A phenylalanine on a target helix, one turn from an arginine, was the landmark of this site. The target was the tyrosine recombinase domain of a XerD-like protein from Streptococcus equi subsp. zooepidemicus, and the binder was an 85-residue minibinder. All structures and effects described here were computed, not measured.

Target sequence: SLKPQLTRLDTSAFYAETAFLKGQLIALLILELGLTPSEIAGLRLADFDLGLQVLRLQSHRGIRVMTLSRTLLPFLERAAEAQQLYLFDHDAKPFSRQWFFNQLRDFLESIGCAELSAQSLREQFILNEKAAGKSIIEVAQLLGLKSPITLEKYYKM

Starting binder: NDELQEILGAVVEDLDVDDAVAEHGGSKDALEYIMNLFRDAARVLGFKLSPEEEKQKEKELVPELIAKAESEGSEAFLRLVKEYQ

Folding the sequences together gives this model.
Amino acid sequence: SLKPQLTRLDTSAFYAETAFLKGQLIALLILELGLTPSEIAGLRLADFDLGLQVLRLQSHRGIRVMTLSRTLLPFLERAAEAQQLYLFDHDAKPFSRQWFFNQLRDFLESIGCAELSAQSLREQFILNEKAAGKSIIEVAQLLGLKSPITLEKYYKM
Amino acid sequence: NDELQEILGAVVEDLDVDDAVAEHGGSKDALEYIMNLFRDAARVLGFKLSPEEEKQKEKELVPELIAKAESEGSEAFLRLVKEYQ
């Protein structure tokens, strides 16, 4: 049978110092937490408890409580210094989806990864969780999916 | 059949409509992207779709996308999808 051409990325460049701070944080949220740009757009500063390393994500996929890695914390702490409603705040409203994709594209280009996308980073999250021994059902729960059907391509290799 | 409808529903459930529109440059390209997700999921699960079956599933997908766009408040996408009908 055919296999997807998906391989684990070396993501060290994603954490290096950059001028593209917004795109970097967007990329890390997708890579580490499997969030979509729409979910990221809706993130409020109040959703985070950085001391407990917790995100209480409320999205169209329901409420999920997610653990924040220690590696992600400095990036979130820097962003959280602003007094604003959203993590990515445009006058107390979310930015447009186009803005998120532009920020992500500019950051990825800056680190030599112009071929990557929000989708490919979310796929990396799935592959990393599978490699860590998570079942298809566990990954579906992490992503807030009611059905594992869209994950089958990663597990039927 | 019921299995193909379940696959379509799962693709629509996993979807952020405004993301697809923004990433793919418009509603027509977003619809094609969504249809590719459906075809890929169906293929992985062992279904082969004729061109006629794909066209029929595209017709069925549009009402589900309209309903999802309404629940998410995606007025721009809803107008564009209705325009393509």

The binder's first helix lay along target I149 and T150, its second faced that phenylalanine and arginine, F101 and R97, and its third reached Q119, E152 and K153. Each variant was built on the parent sequence, meaning the best design up to that point.

## Variant 1: V44A

Relative to the parent sequence, V44A was predicted to bind about equally well. The valine in the third helix had rested against target E152 and K153, and alanine still reached both, so its extra bulk seemed dispensable. Binder D14 lost its salt bridge to target R122 at no evident net cost. The parent was kept.

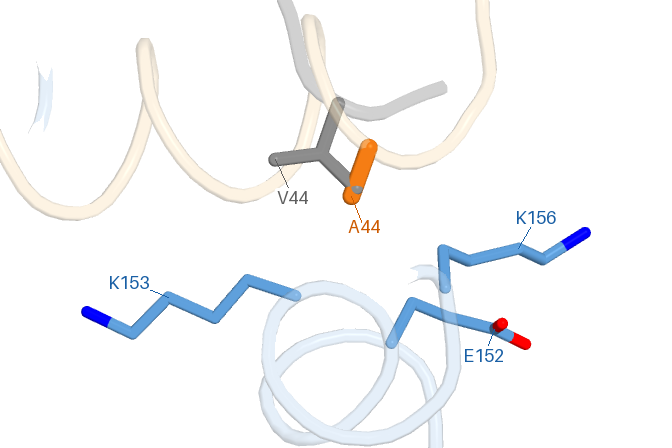
V44A beside target E152, K153 and K156, with the old side chain in gray, the new one in orange and target residues in blue. The close-ups each come from a single predicted structure, whose polar contacts are dashed; the text counts only contacts that most of the models share.

## Variant 2: Y33L

The predicted effect of Y33L on binding was severely detrimental. This third-helix tyrosine had leaned on target Q119 and hydrogen-bonded to it. Leucine, shorter and lacking a hydroxyl, made no lasting contact with the target. Reach, polarity or both probably mattered, and the tyrosine stayed.

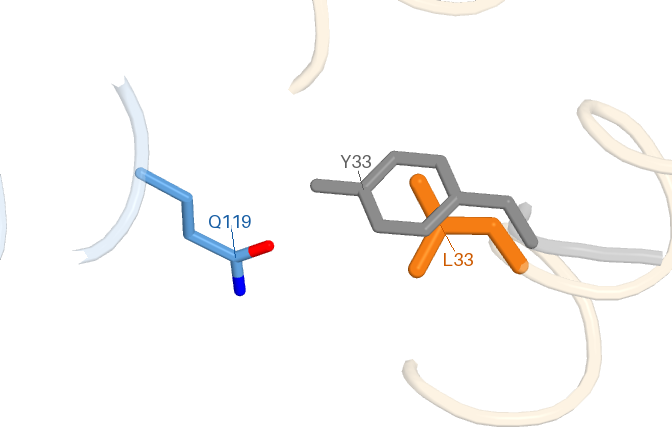
Y33L with target Q119.

## Variant 3: I7F

Variant I7F behaved in the model as a badly compromised binder and was discarded. Isoleucine in the first helix had sat against target I149. Phenylalanine touched T150 as well, but the binder shifted and its A10 came away from I149. The ring was probably too bulky for this close approach.

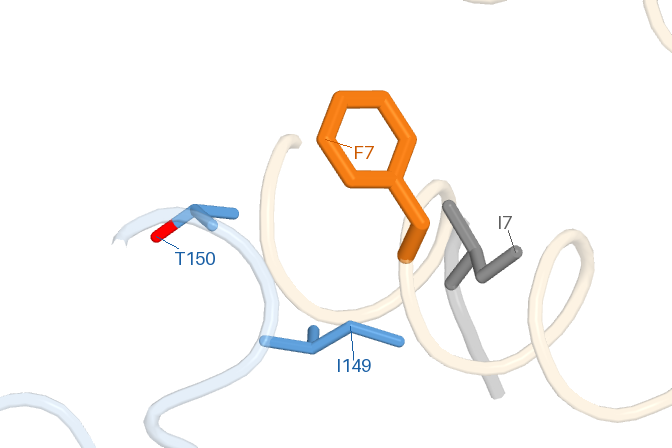
I7F with target I149 and T150.

## Variant 4: D14Y

Compared with the parent, D14Y was expected to bind far more weakly. The first-helix aspartate had contacted target L145, hydrogen-bonded to T150 and paired with R122. The tyrosine residue found hydrogen bonds to target Q119 and, through backbone, to R61 and R122, but the binder moved and its E6 left target I149. The new bonds apparently could not make up for displacing a compact acid, so D14 remained.

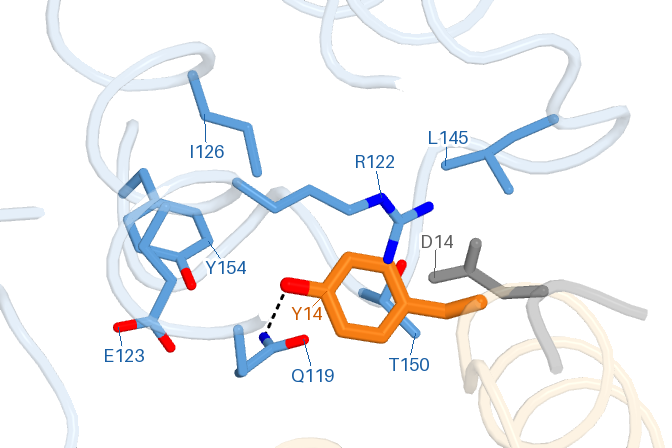
D14Y among target Q119, R122, L145, T150 and their neighbors.

## Variant 5: E13D

The computed effect of E13D was neutral. Glutamate in the first helix had lain against target K146. Aspartate preserved that contact and the negative charge, adding backbone-mediated hydrogen bonds with target K146 and R61. Either acid seemed adequate, and the parent stood.

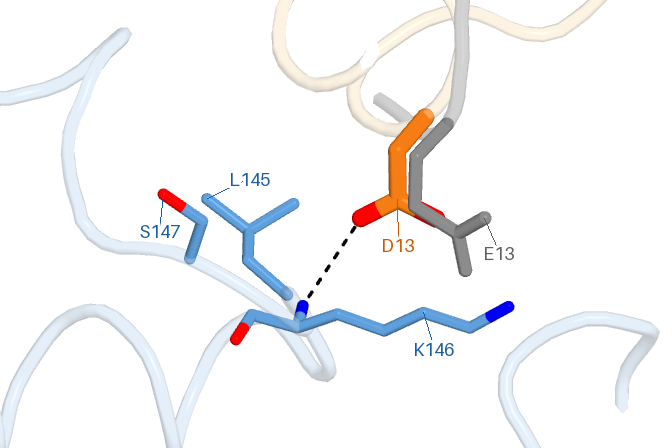
E13D beside target L145, K146 and S147.

## Variant 6: L15K

Variant L15K was modelled as a weaker binder and was dropped. This loop leucine had only grazed target H60 and R61, and lysine was similarly peripheral, near R61 and Q119. Next door, however, binder D16 lost its salt bridge to R61. A positive charge beside the arginine may have unsettled the loop.

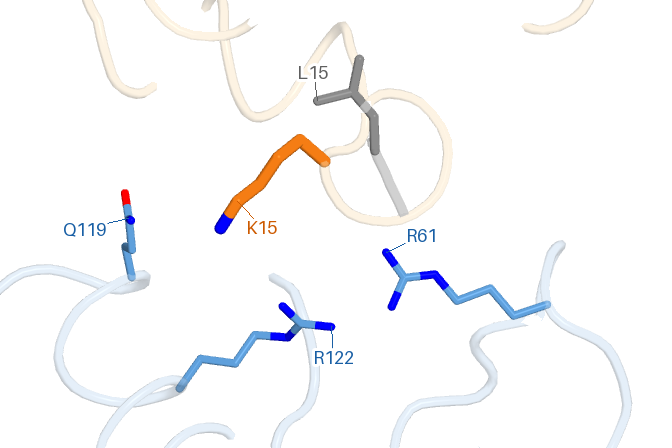
L15K near target R61, Q119 and R122.

## Variant 7: D18W

Against the parent, D18W was predicted to bind much worse. The second-helix aspartate had formed a salt bridge with target R97. Tryptophan still touched the arginine but could not complement its charge, and binder D16 traded its hydrogen bond with target T36 for one with S38. Lost charge and added bulk could both have contributed. The replacement was not kept.

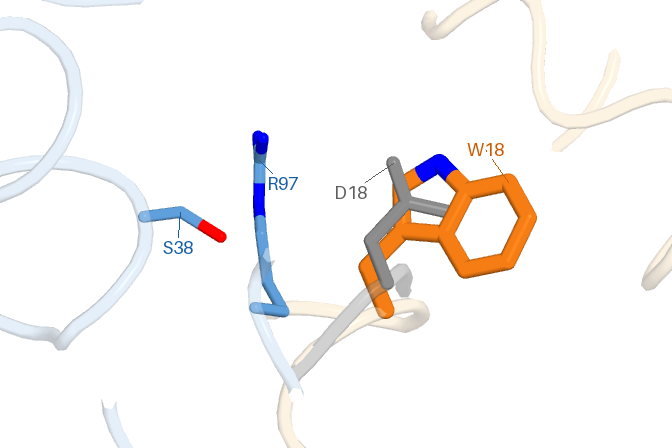
D18W with target S38 and R97.

## Variant 8: I7M and L15W

Together, I7M and L15W had a detrimental effect on predicted binding, and neither was retained. Methionine kept the isoleucine's contact with target I149, while tryptophan in the loop merely brushed R61. Elsewhere, binder D16 drew away from target T36, and binder L45 from target E152. The cost could not be assigned to either replacement.

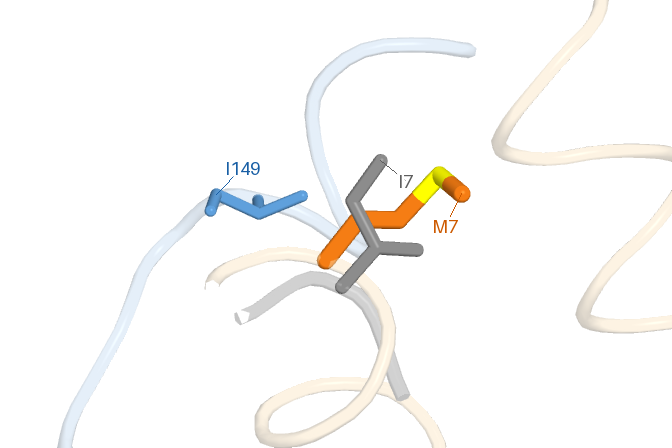
I7M with target I149.

## Variant 9: D16E and L45E

The variant carrying D16E and L45E behaved computationally like the parent, which stayed in place. In the loop, E16 preserved the aspartate's bonds to target T36, H60 and R61, but approached the acidic E39. In the third helix, E45 exchanged the leucine's packing against target E152 for a like-charge encounter, while bridging to K156. Attraction and repulsion may have cancelled.

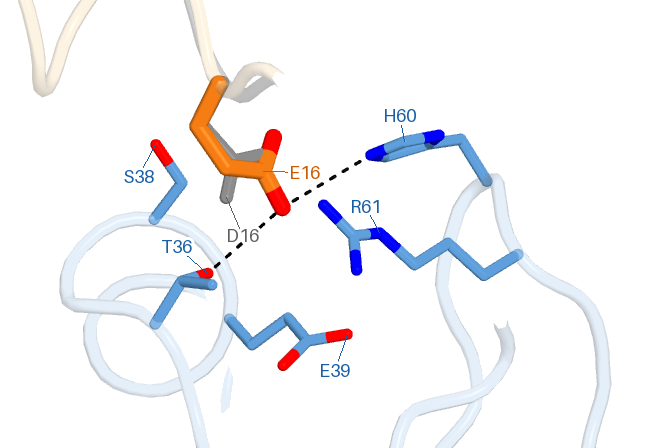
D16E among target T36, S38, E39, H60 and R61.

## Variant 10: I7V and E23M

Relative to the parent, I7V with E23M was expected to bind less well. The shorter valine hardly reached target I149, whereas methionine in the second helix lay against F101 as the glutamate had. Thinner packing at position 7 or the missing carboxylate at 23 could have been responsible. Both were set aside.

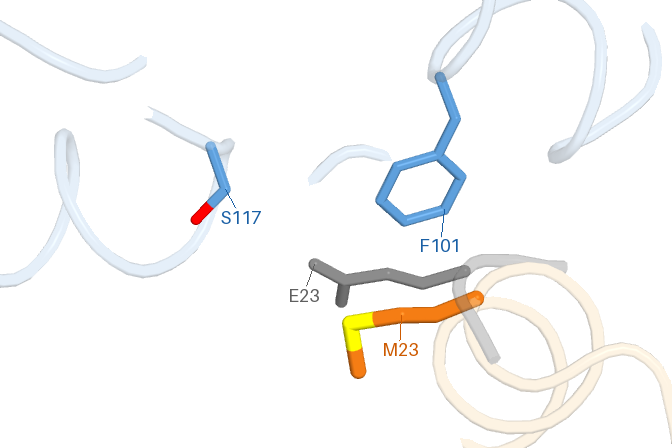
E23M with target F101 and S117.

## Variant 11: L45S

The modelled effect of L45S was unfavorable, so leucine stayed. It had rested against target E152, which serine scarcely reached. With no other contacts changing, the likely lesson was that this position needed a longer side chain.

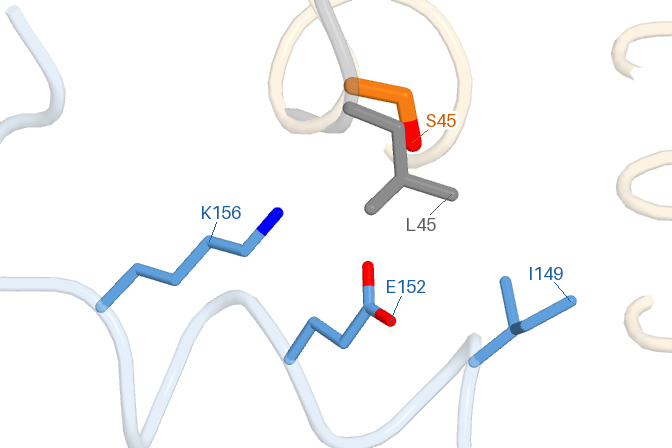
L45S near target I149, E152 and K156.

## Variant 12: E13D and E23G

The variant with E13D and E23G was predicted to be a compromised binder and was not carried forward. D13 again held target K146, but glycine gave up nearly all contact with F101, and binder D16 lost its hydrogen bond to target H60. Since E13D alone had been neutral, E23G was the likelier cause, removing side-chain packing and perhaps loosening the helix.

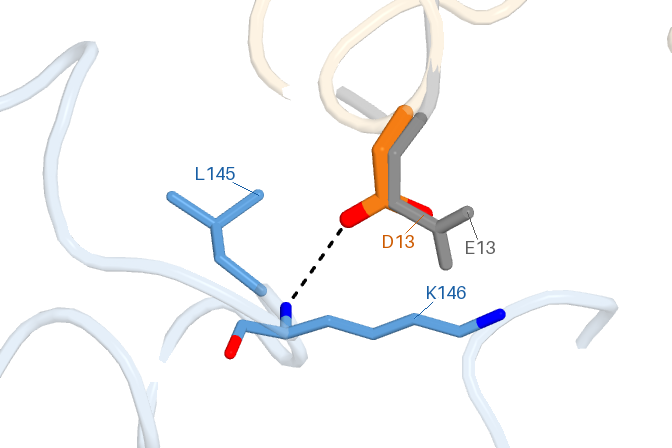
E13D beside target L145 and K146.

## Variant 13: E6W and D18R

Compared with the parent, E6W with D18R was computed to bind far worse, and both were rejected. Tryptophan in the first helix made only glancing contact with target I149, where glutamate had packed. R18 replaced the salt bridge to target R97 with a meeting of positive charges. Repulsion was a plausible cause, although the pairing left each replacement's share unknown.

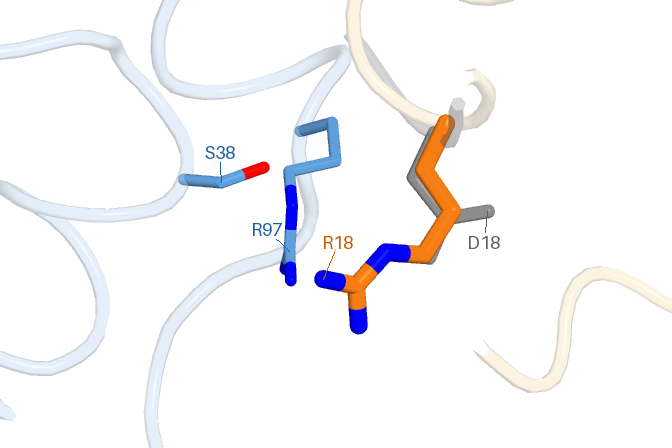
D18R with target S38 and R97.

## Variant 14: D18Q and E23Y

The predicted effect of D18Q with E23Y was strongly detrimental. Glutamine hydrogen-bonded to target R97 in place of the salt bridge, and tyrosine kept the contact with F101 while extending to S117. Removing these acids from the second helix may have cost more than the new contacts offered, though neither replacement was tested alone. The parent was unchanged.

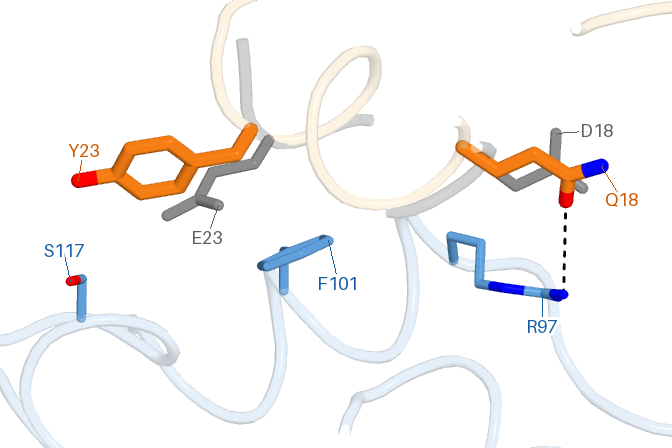
E23Y and D18Q with target R97, F101 and S117.

## Variant 15: D18E

Variant D18E behaved in the model as an improved binder and became the parent sequence. Glutamate lay against target R97, but the aspartate's salt bridge was not seen in this structure, so the contacts did not explain the gain. Keeping the negative charge on a longer side chain, one better suited to a helix, may have helped.

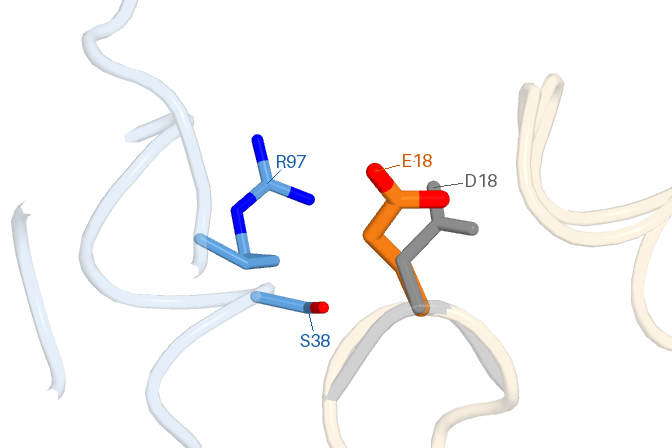
D18E with target S38 and R97.

## Variant 16: D29N and L45R

Relative to the new parent, D29N with L45R was predicted to bind better, and both joined D18E in the parent sequence. Position 29, in the third helix, stayed clear of the target with either residue. Where leucine had simply touched target E152, arginine formed a salt bridge to it and also lay against I149. Binder E13 meanwhile exchanged its bonds to the target backbone for a salt bridge with K146. The arginine was the more obvious explanation, but an indirect contribution from D29N could not be excluded.

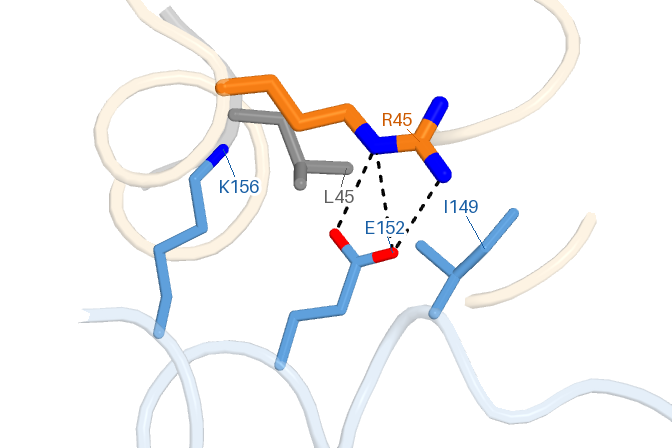
L45R with target I149, E152 and K156.

## Variant 17: E23S

The computed effect of E23S was a large loss of binding. In this parent, the glutamate both lay against target F101 and hydrogen-bonded to the backbone of Q119. Serine retained only the F101 contact, and binder E13 lost its salt bridge to target K146. Position 23 appeared to need reach together with a carboxylate, consistent with the earlier variants carrying methionine, glycine or tyrosine there. Glutamate stayed.

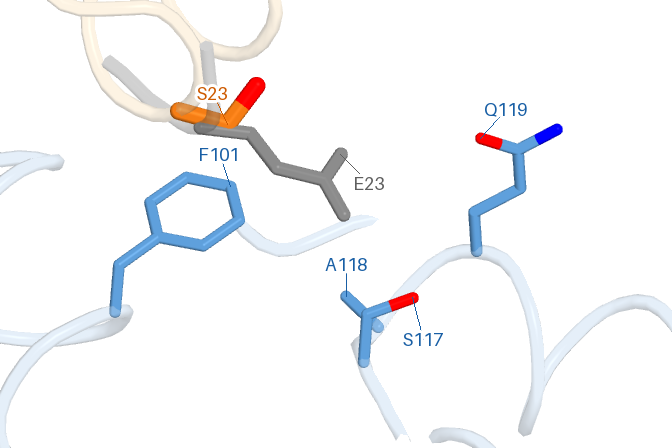
E23S with target F101, S117, A118 and Q119.

## Variant 18: L37E

Variant L37E was modelled as equivalent to the parent and was not adopted. This third-helix leucine had only skimmed target K153, and glutamate formed a salt bridge with it. An ion pair at the rim may have gained little over contact with water.

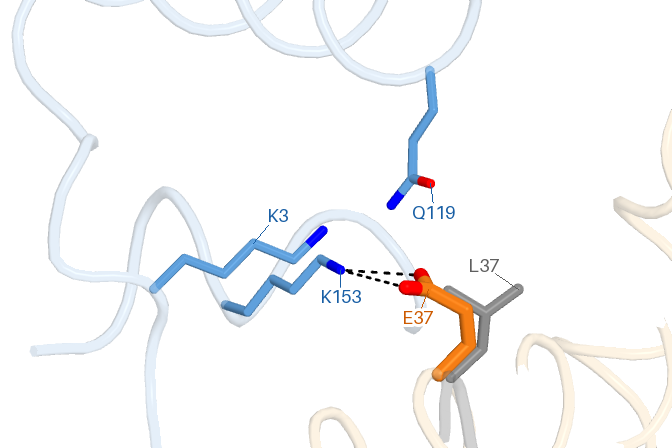
L37E near target K3, Q119 and K153.

## What the predictions favored

The best design was variant 16, carrying D18E, D29N and L45R. It was predicted to bind better than the starting design, with a confidently modelled interface.

Final binder: NDELQEILGAVVEDLDVEDAVAEHGGSKNALEYIMNLFRDAARVRGFKLSPEEEKQKEKELVPELIAKAESEGSEAFLRLVKEYQ

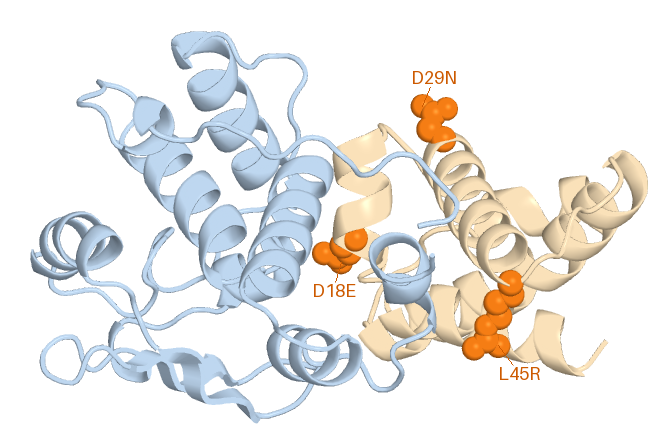
The final complex, with the target in pale blue, the binder in pale orange and the side chains at D18E, D29N and L45R as orange spheres.

The predictions favored an acidic binder surface around target R97, which in the final model formed salt bridges with binder D16, E18 and D19. Glutamate did best at position 18, and variants with neutral or positive residues there fared badly. Against target F101, alongside binder D19 and A22, they favored glutamate at 23, which also reached the backbone of target Q119. Tyrosine at binder position 33 was strongly preferred to leucine against that same glutamine.

Along target I149 and T150, the models preferred isoleucine at binder position 7 and a compact aspartate at 14, while either acid served at 13. Facing target E152, they favored a long side chain at 45, with arginine in the best design. Binder positions 37 and 44 tolerated the replacements tried. The changes to avoid were aromatic bulk at 7, 14 or 18, lysine at 15, loss of the acid at 18 or 23, and shorter side chains at 33 or 45.